The target is alanine--tRNA ligase from Acinetobacter baumannii, possibly one domain of it, and the binder is a nanobody; both are numbered sequentially along the chain shown.

Target: MIVLAGVEGDKVSLLASVASQYTANLKAGDIIKHLATELGGKGGGKPDLAQGGAPLNEKFGQVMAALPAWLEQK

Starting nanobody: QVQLVESGGGLVQAGGSLRLSCAASGSTSNIDPMGWYRQAPGKQRELVAVIRSDGSTRYADSVEGRSTISSDNAKNTVYLQLSSLKPEDTAVYYCNALLVDFGRIFLMQEYWGQGTQVTVSS

Structure prediction before any mutation:
Amino acid sequence: MIVLAGVEGDKVSLLASVASQYTANLKAGDIIKHLATELGGKGGGKPDLAQGGAPLNEKFGQVMAALPAWLEQK
Amino acid sequence: QVQLVESGGGLVQAGGSLRLSCAASGSTSNIDPMGWYRQAPGKQRELVAVIRSDGSTRYADSVEGRSTISSDNAKNTVYLQLSSLKPEDTAVYYCNALLVDFGRIFLMQEYWGQGTQVTVSS
Repeated sequence: MIVLAGVEGDKVSLLASVASQYTANLKAGDIIKHLATELGGKGGGKPDLAQGGAPLNEKFGQVMAALPAWLEQK
Repeated sequence: QVQLVESGGGLVQAGGSLRLSCAASGSTSNIDPMGWYRQAPGKQRELVAVIRSDGSTRYADSVEGRSTISSDNAKNTVYLQLSSLKPEDTAVYYCNALLVDFGRIFLMQEYWGQGTQVTVSS
């Protein structure tokens, strides 16, 4: 599993990839939907590859820092 | 790049014990946590135990009281001590590590070992 978040100007770009052998319990689309929802953006995709975007806001650091704990619950 | 190598699996009688080891190599400075998962035939991969860099641990209910996760001083090797083993503990055990980097681009990357087979005979 890989999650990337890049900031360019006032925008956040999101990418997630999950190897197909692990997608039964964890889908890349679910990771991106979670992040986009928390950041006020949109995104989605396939179980093994998803992308999205959001506006940059003050929550960005907090949302990304909380991602490991969110993944442990899945 | 991170590589995880498990060892210590094998065949053991019910009631017995095994100690699994996972050595991490490569770019290991941003790894936290590390842990163990297992997958029995026909079942989904499930958490066994997790250890964080601050020493805190979490165990699955199915192994609580029968397992101990620990790390060495270098923090690049974690151990899973399994005791009072049951046939139901038969599975491939996988080491897992999470890299989190808050550099110019946020990166979170999960790494898995190849797995080590644990077989518990009745």

The structures and the outcomes in this talk are all computed; nobody has measured whether any of these designs binds.

The first variant carries aspartate in place of Leu98, in the binder's CDR3. In the starting design, our current lead, Leu98 rests against the target's Pro68. The modelled interaction gets far weaker, and the lead stays. The model no longer finds a credible placement, so there are no new contacts to read. The likely reason is that a negative charge replaces a greasy side chain beside a nonpolar proline.

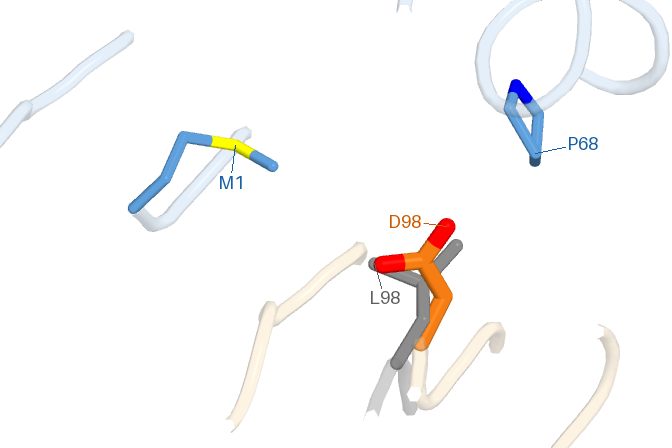
Close-up of aspartate in place of Leu98, with the old side chain in gray, the new one in orange, and target residues Met1 and Pro68 in blue. These views use one predicted model apiece and draw its polar contacts as dashes; the text counts only contacts that most of the models share.

The next variant has two mutations: aspartate in place of Pro33 in CDR1, and methionine in place of Phe106 in CDR3. Pro33 only grazes the target's Glu72. Phe106 lies against Ala5 and Met64, and its backbone hydrogen-bonds with the backbone of Ala5. Predicted binding is far weaker, so the lead is unchanged. Again no dependable pose emerges. Asp33 would bring a negative charge towards Glu72, which may hurt, but the two mutations can't be separated here.

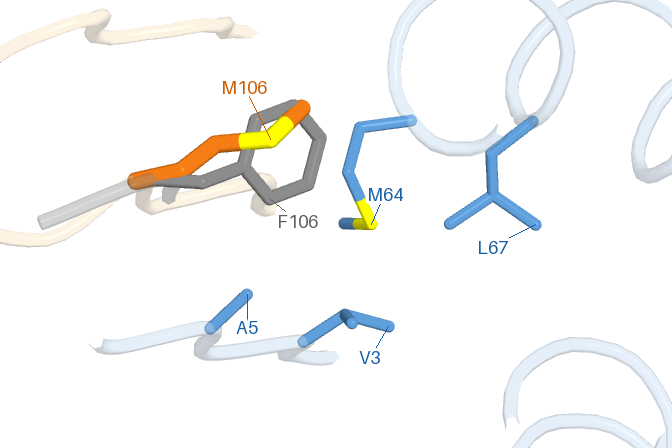
Close-up of methionine in place of Phe106, with target residues Val3, Ala5, Met64 and Leu67.

Now tyrosine in place of Ile105, in CDR3. Ile105 has only slight contact with the target strand, at Leu4, Ala5 and Gly6. Predicted binding is essentially unchanged, and the current lead is kept. Tyr105 settles against Gly6. Since the old residue contributes little contact, there is probably little to lose or gain.

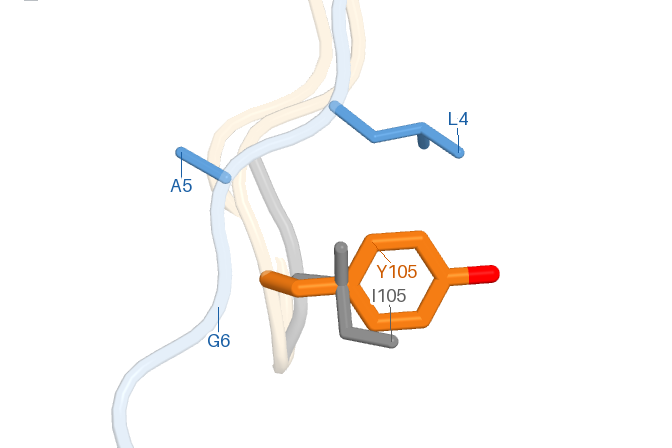
Close-up of tyrosine in place of Ile105, with target residues Leu4, Ala5 and Gly6.

The next variant pairs methionine in place of Pro33 with alanine in place of Phe106. As before, Pro33 grazes Glu72, while Phe106 covers Ala5 and Met64 and pairs with Ala5 through its backbone. The modelled interaction gets far weaker, and we stay with the lead. The model offers no trustworthy pose. Alanine is much smaller than phenylalanine and can cover less of that nonpolar surface, a plausible cause, though Met33 may share the blame.

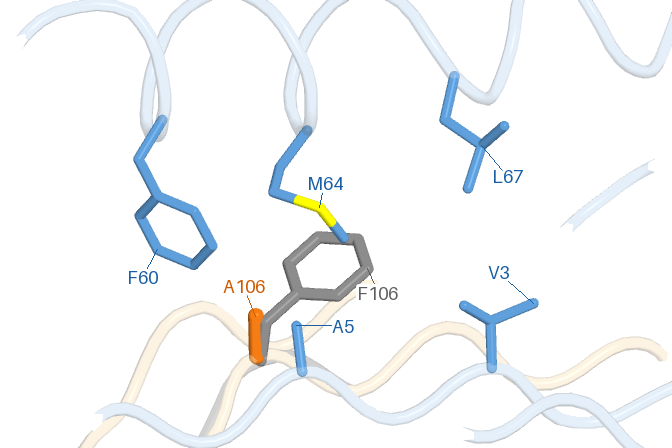
Close-up of alanine in place of Phe106, with target residues Val3, Ala5, Phe60, Met64 and Leu67.

Here methionine replaces Phe106 and arginine replaces Met108, both in CDR3. Phe106 has the contacts just described. Met108 sits among the target's Met1, Val3, Leu67, Pro68 and Leu71, and its backbone bonds with that of Val3. Predicted binding drops by a large margin; the lead holds. No reliable placement is left to inspect. A charged arginine is a poor match for Met108's nonpolar surroundings, but the pairing leaves each mutation's share unknown.

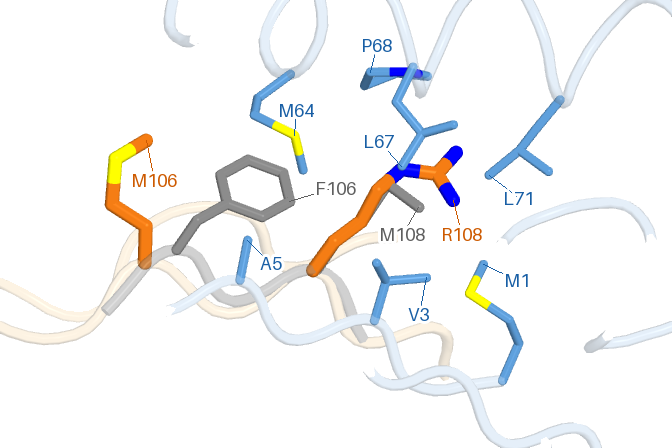
Close-up of arginine in place of Met108 and methionine in place of Phe106, laid onto the earlier design's pose, with target residues Met1, Val3, Ala5, Met64, Leu67, Pro68 and Leu71.

We return to position 98, with proline in place of Leu98, the residue resting against Pro68. Predicted binding is far weaker, and the lead remains. The pose is lost here too. Proline is nonpolar, so charge isn't the issue; its rigid ring may not suit the loop.

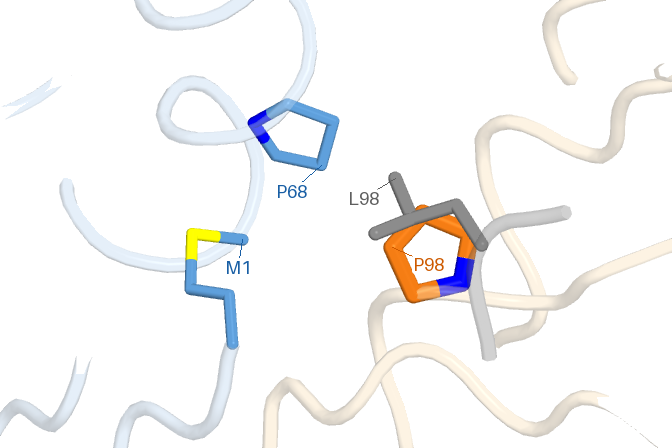
Close-up of proline in place of Leu98, with target residues Met1 and Pro68.

Next comes arginine in place of Pro33, the CDR1 residue that grazes Glu72. The modelled interaction gets stronger, and this variant becomes the current lead. Arg33 forms a salt bridge with Glu72, lies against Glu72 and Pro68, and hydrogen-bonds through its side chain to the backbone of Pro68. Elsewhere, Phe106 gains contact with Leu67. Opposite charges meeting at Glu72 are the likely source of the gain.

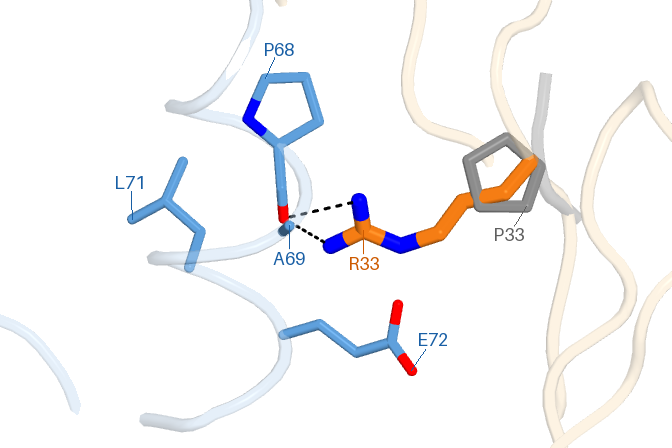
Close-up of arginine in place of Pro33, with target residues Pro68, Ala69, Leu71 and Glu72.

On that lead, glutamate goes in place of Arg33 and alanine in place of Leu107. Arg33 has the salt bridge and the Pro68 contacts we just saw; Leu107, in CDR3, sits against the target's Leu4. Predicted binding is weaker, so the Arg33 design remains the lead. Glu33 now sits beside Glu72, and Ala107 keeps only faint contact with Val3 and Leu4. Like charges at position 33 probably contribute, but the smaller residue at 107 may too.

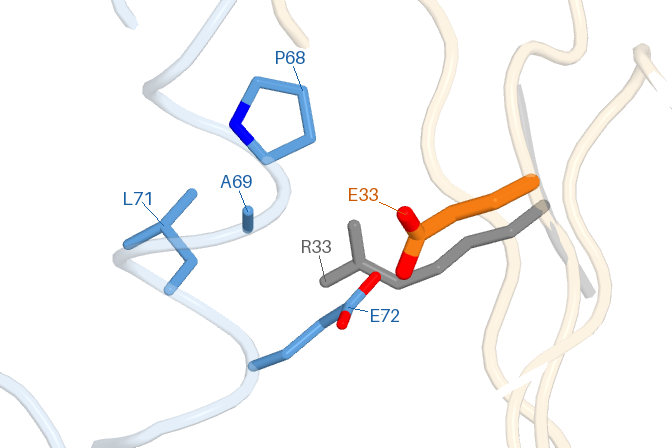
Close-up of glutamate in place of Arg33, with target residues Pro68, Ala69, Leu71 and Glu72.

Now proline in place of Met108, the residue nestled among Met1, Val3, Leu67, Pro68 and Leu71 and bonded to Val3 through its backbone. The modelled interaction gets far weaker, and the lead stands. No credible pose survives. Proline's backbone is less able to hydrogen-bond, so losing the pairing with Val3 is a reasonable suspect.

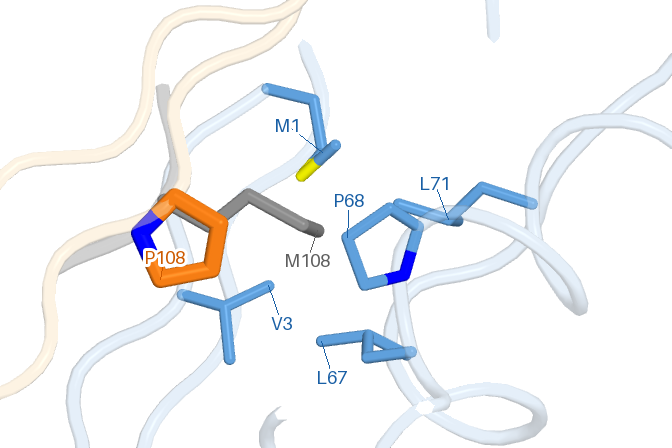
Close-up of proline in place of Met108, with target residues Met1, Val3, Leu67, Pro68 and Leu71.

The next variant combines asparagine in place of Arg33 with tyrosine in place of Met108. Arg33 holds Glu72 and Pro68; Met108 fills the nonpolar patch and pairs with Val3. Predicted binding comes out about level, and the lead is not replaced. Asn33 has only light contact with Pro68 and Glu72. Tyr108 keeps the backbone bond with Val3, touches Val3, Met64, Leu67 and Pro68, and adds a side-chain hydrogen bond to the backbone of Met64. Perhaps a loss of charge pairing at 33 offsets a gain at 108, but this variant alone can't show it.

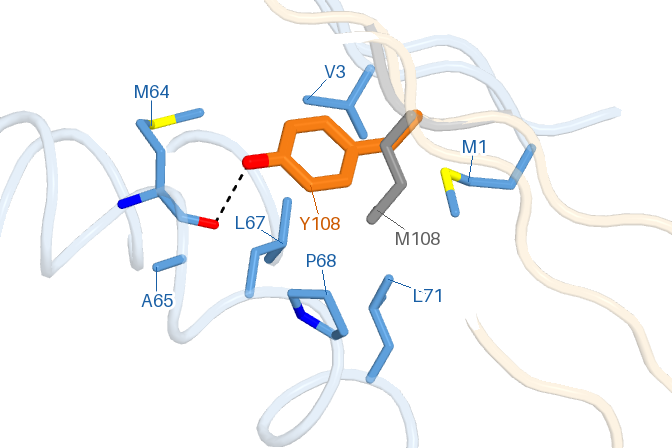
Close-up of tyrosine in place of Met108, with target residues Met1, Val3, Met64, Ala65, Leu67, Pro68 and Leu71.

Keeping Arg33, we put tryptophan in place of Met108, with its same nonpolar neighbors and backbone bond. The modelled interaction is much the same, and the lead stays put. Trp108 retains the Val3 backbone bond and covers Val3, Met64, Leu67 and Pro68, but gives up Met1 and Leu71. One nonpolar surface seems to be traded for another.

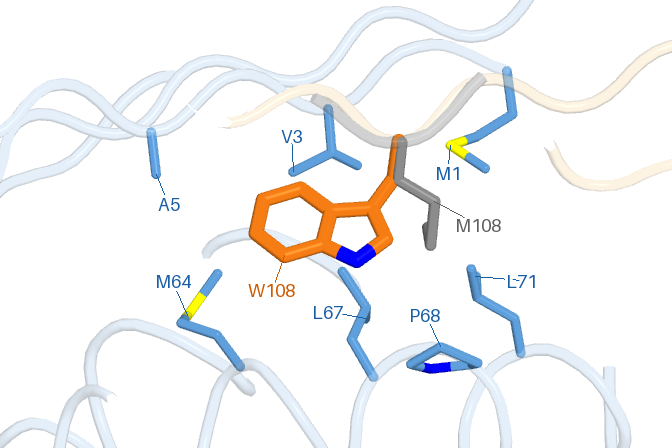
Close-up of tryptophan in place of Met108, with target residues Met1, Val3, Ala5, Met64, Leu67, Pro68 and Leu71.

Arginine in place of Ile105 is next; in this lead, Ile105 rests against Leu4. Predicted binding hardly moves, and the lead is retained. Arg105 has only light contact with Leu4 and Ala5. This position appears to carry little of the interface, so even a charge is tolerated.

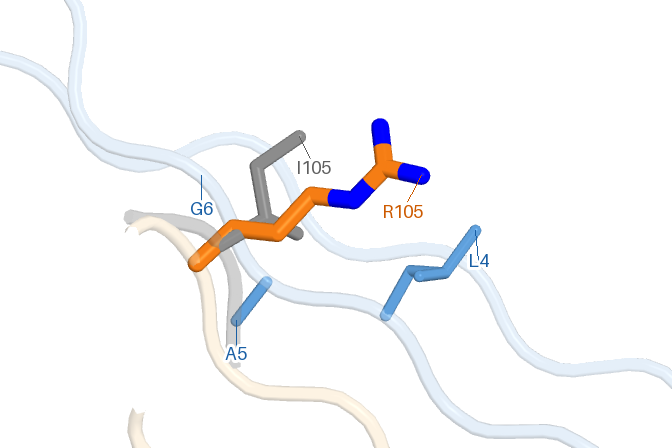
Close-up of arginine in place of Ile105, with target residues Leu4, Ala5 and Gly6.

Two mutations follow: aspartate in place of Arg33, which bridges to Glu72, and lysine in place of Gln109, a CDR3 residue lying against the target's Ile2. The modelled interaction gets weaker, and the lead is unaltered. Asp33 faces Glu72 with the same charge, while Lys109 still lies against Ile2. Repulsion at 33 is the likelier cause, though Lys109 isn't tested separately.

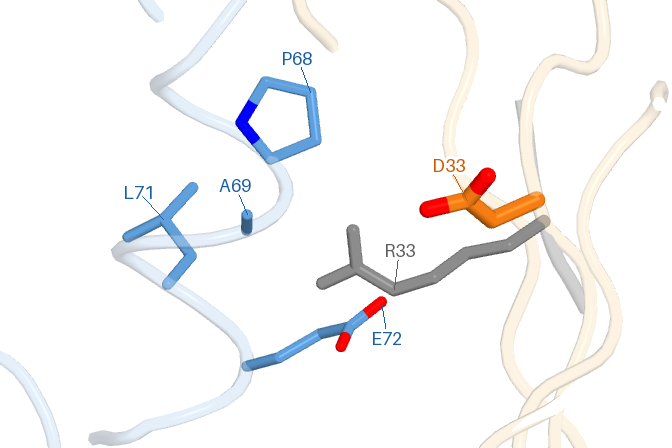
Close-up of aspartate in place of Arg33, with target residues Pro68, Ala69, Leu71 and Glu72.

This variant has tyrosine in place of Met108 by itself, with Arg33 left alone. Met108 still has its nonpolar neighbors and its backbone bond with Val3. Predicted binding is stronger, and we have a new current lead. Tyr108 keeps the Val3 bond, covers Val3, Met64, Leu67 and Pro68, and bonds through its side chain to the backbone of Met64. A ring with a polar group probably suits this partly greasy site. The result also suggests that Asn33 held back the earlier pair.

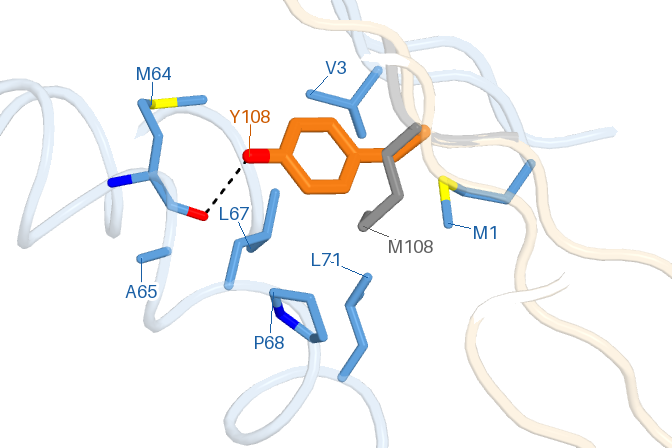
Close-up of tyrosine in place of Met108, here as a single mutation, with target residues Met1, Val3, Met64, Ala65, Leu67, Pro68 and Leu71.

On the Arg33, Tyr108 lead, tyrosine goes in place of Arg58 in CDR2, and arginine in place of Glu110 in CDR3. Arg58 forms a salt bridge with Glu72. Glu110 rests against Met1 and pairs with it backbone to backbone. The modelled interaction gets far stronger, and this becomes the lead. Arg110 keeps its Met1 contacts and adds side-chain hydrogen bonds to the backbone of Leu71 and Lys74; Tyr58 just grazes Gln73. Those added bonds may explain much of the gain, but neither mutation is tested alone.

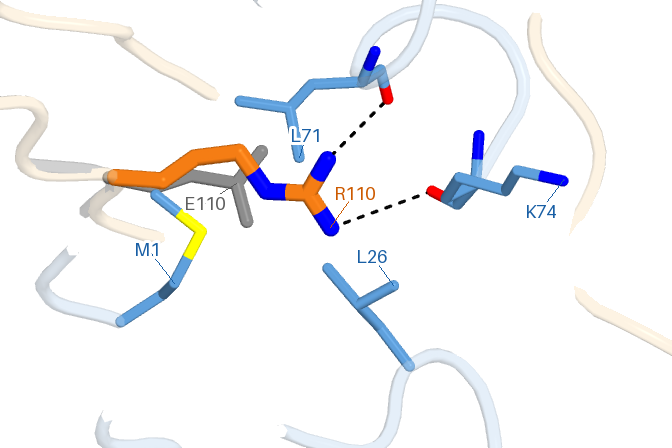
Close-up of arginine in place of Glu110, with target residues Met1, Leu26, Leu71 and Lys74.

Now leucine in place of Ile105, which lightly touches Leu4, Ala5 and Gly6, together with tryptophan in place of Tyr108, which has the contacts we just described. Predicted binding stays about where it was, and so does the lead. Leu105 rests against Leu4. Trp108 keeps the Val3 backbone bond and reaches Ala5, but loses the side-chain bond to Met64. Its large aromatic surface may compensate.

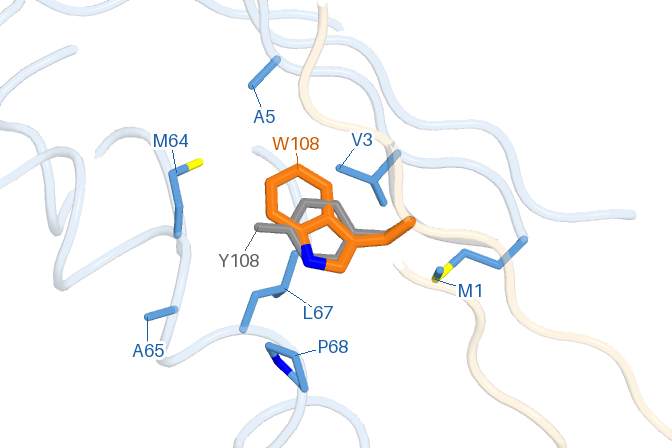
Close-up of tryptophan in place of Tyr108, with target residues Met1, Val3, Ala5, Met64, Ala65, Leu67 and Pro68.

Then arginine in place of Leu107, the residue against Leu4. The modelled interaction shows no real change, and the lead is kept. Arg107 still lies against Leu4, perhaps because its long side chain has enough nonpolar length to stand in for leucine.

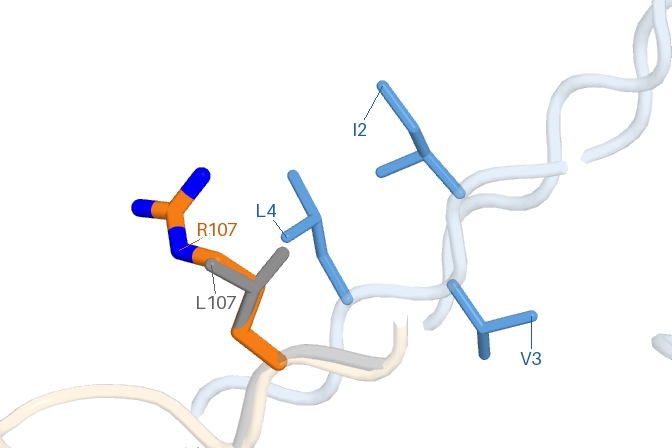
Close-up of arginine in place of Leu107, with target residues Ile2, Val3 and Leu4.

The overall best is therefore the lead with Arg33, Tyr58, Tyr108 and Arg110, and its predicted binding is far stronger than that of the starting design.

Final nanobody: QVQLVESGGGLVQAGGSLRLSCAASGSTSNIDRMGWYRQAPGKQRELVAVIRSDGSTYYADSVEGRSTISSDNAKNTVYLQLSSLKPEDTAVYYCNALLVDFGRIFLYQRYWGQGTQVTVSS

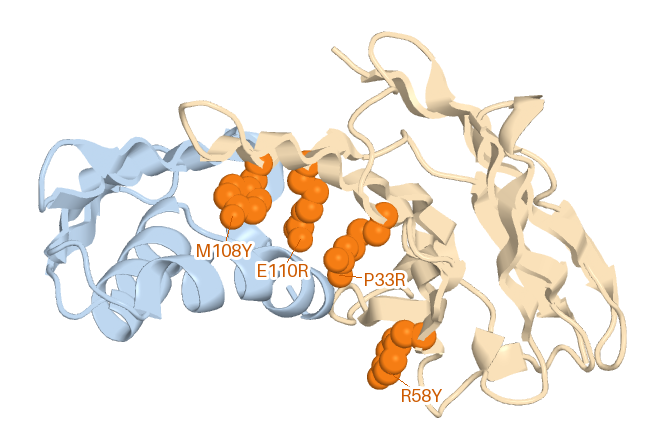
The whole final complex, with the target in pale blue, the binder in pale orange, and the side chains that differ from the start as orange spheres.

So what does this target want? The predictions favor a CDR3 that pairs its backbone with the target strand at Met1, Val3 and Ala5 while its side chains cover the neighboring helices. At 108 they favor a large, mostly nonpolar side chain: tyrosine improves on methionine, tryptophan roughly holds level, and proline fails. Arginine fails there too, though only alongside a change at 106. At 98, keep leucine; both aspartate and proline lose the pose. At 106, phenylalanine looks important, but its replacements were always tested with a second mutation.

Glu72 calls for positive charge. Arginine at 33 helps, and the variants with an acid there do worse, though each carries another change. Arginine at 110, reaching the backbone near the end of the target, looks promising together with tyrosine at 58; their separate shares remain open. Positions 105 and 107 look more forgiving, apart from an unresolved doubt about alanine at 107. Above all, the predictions advise against acids near Glu72, and against proline at 98 or 108.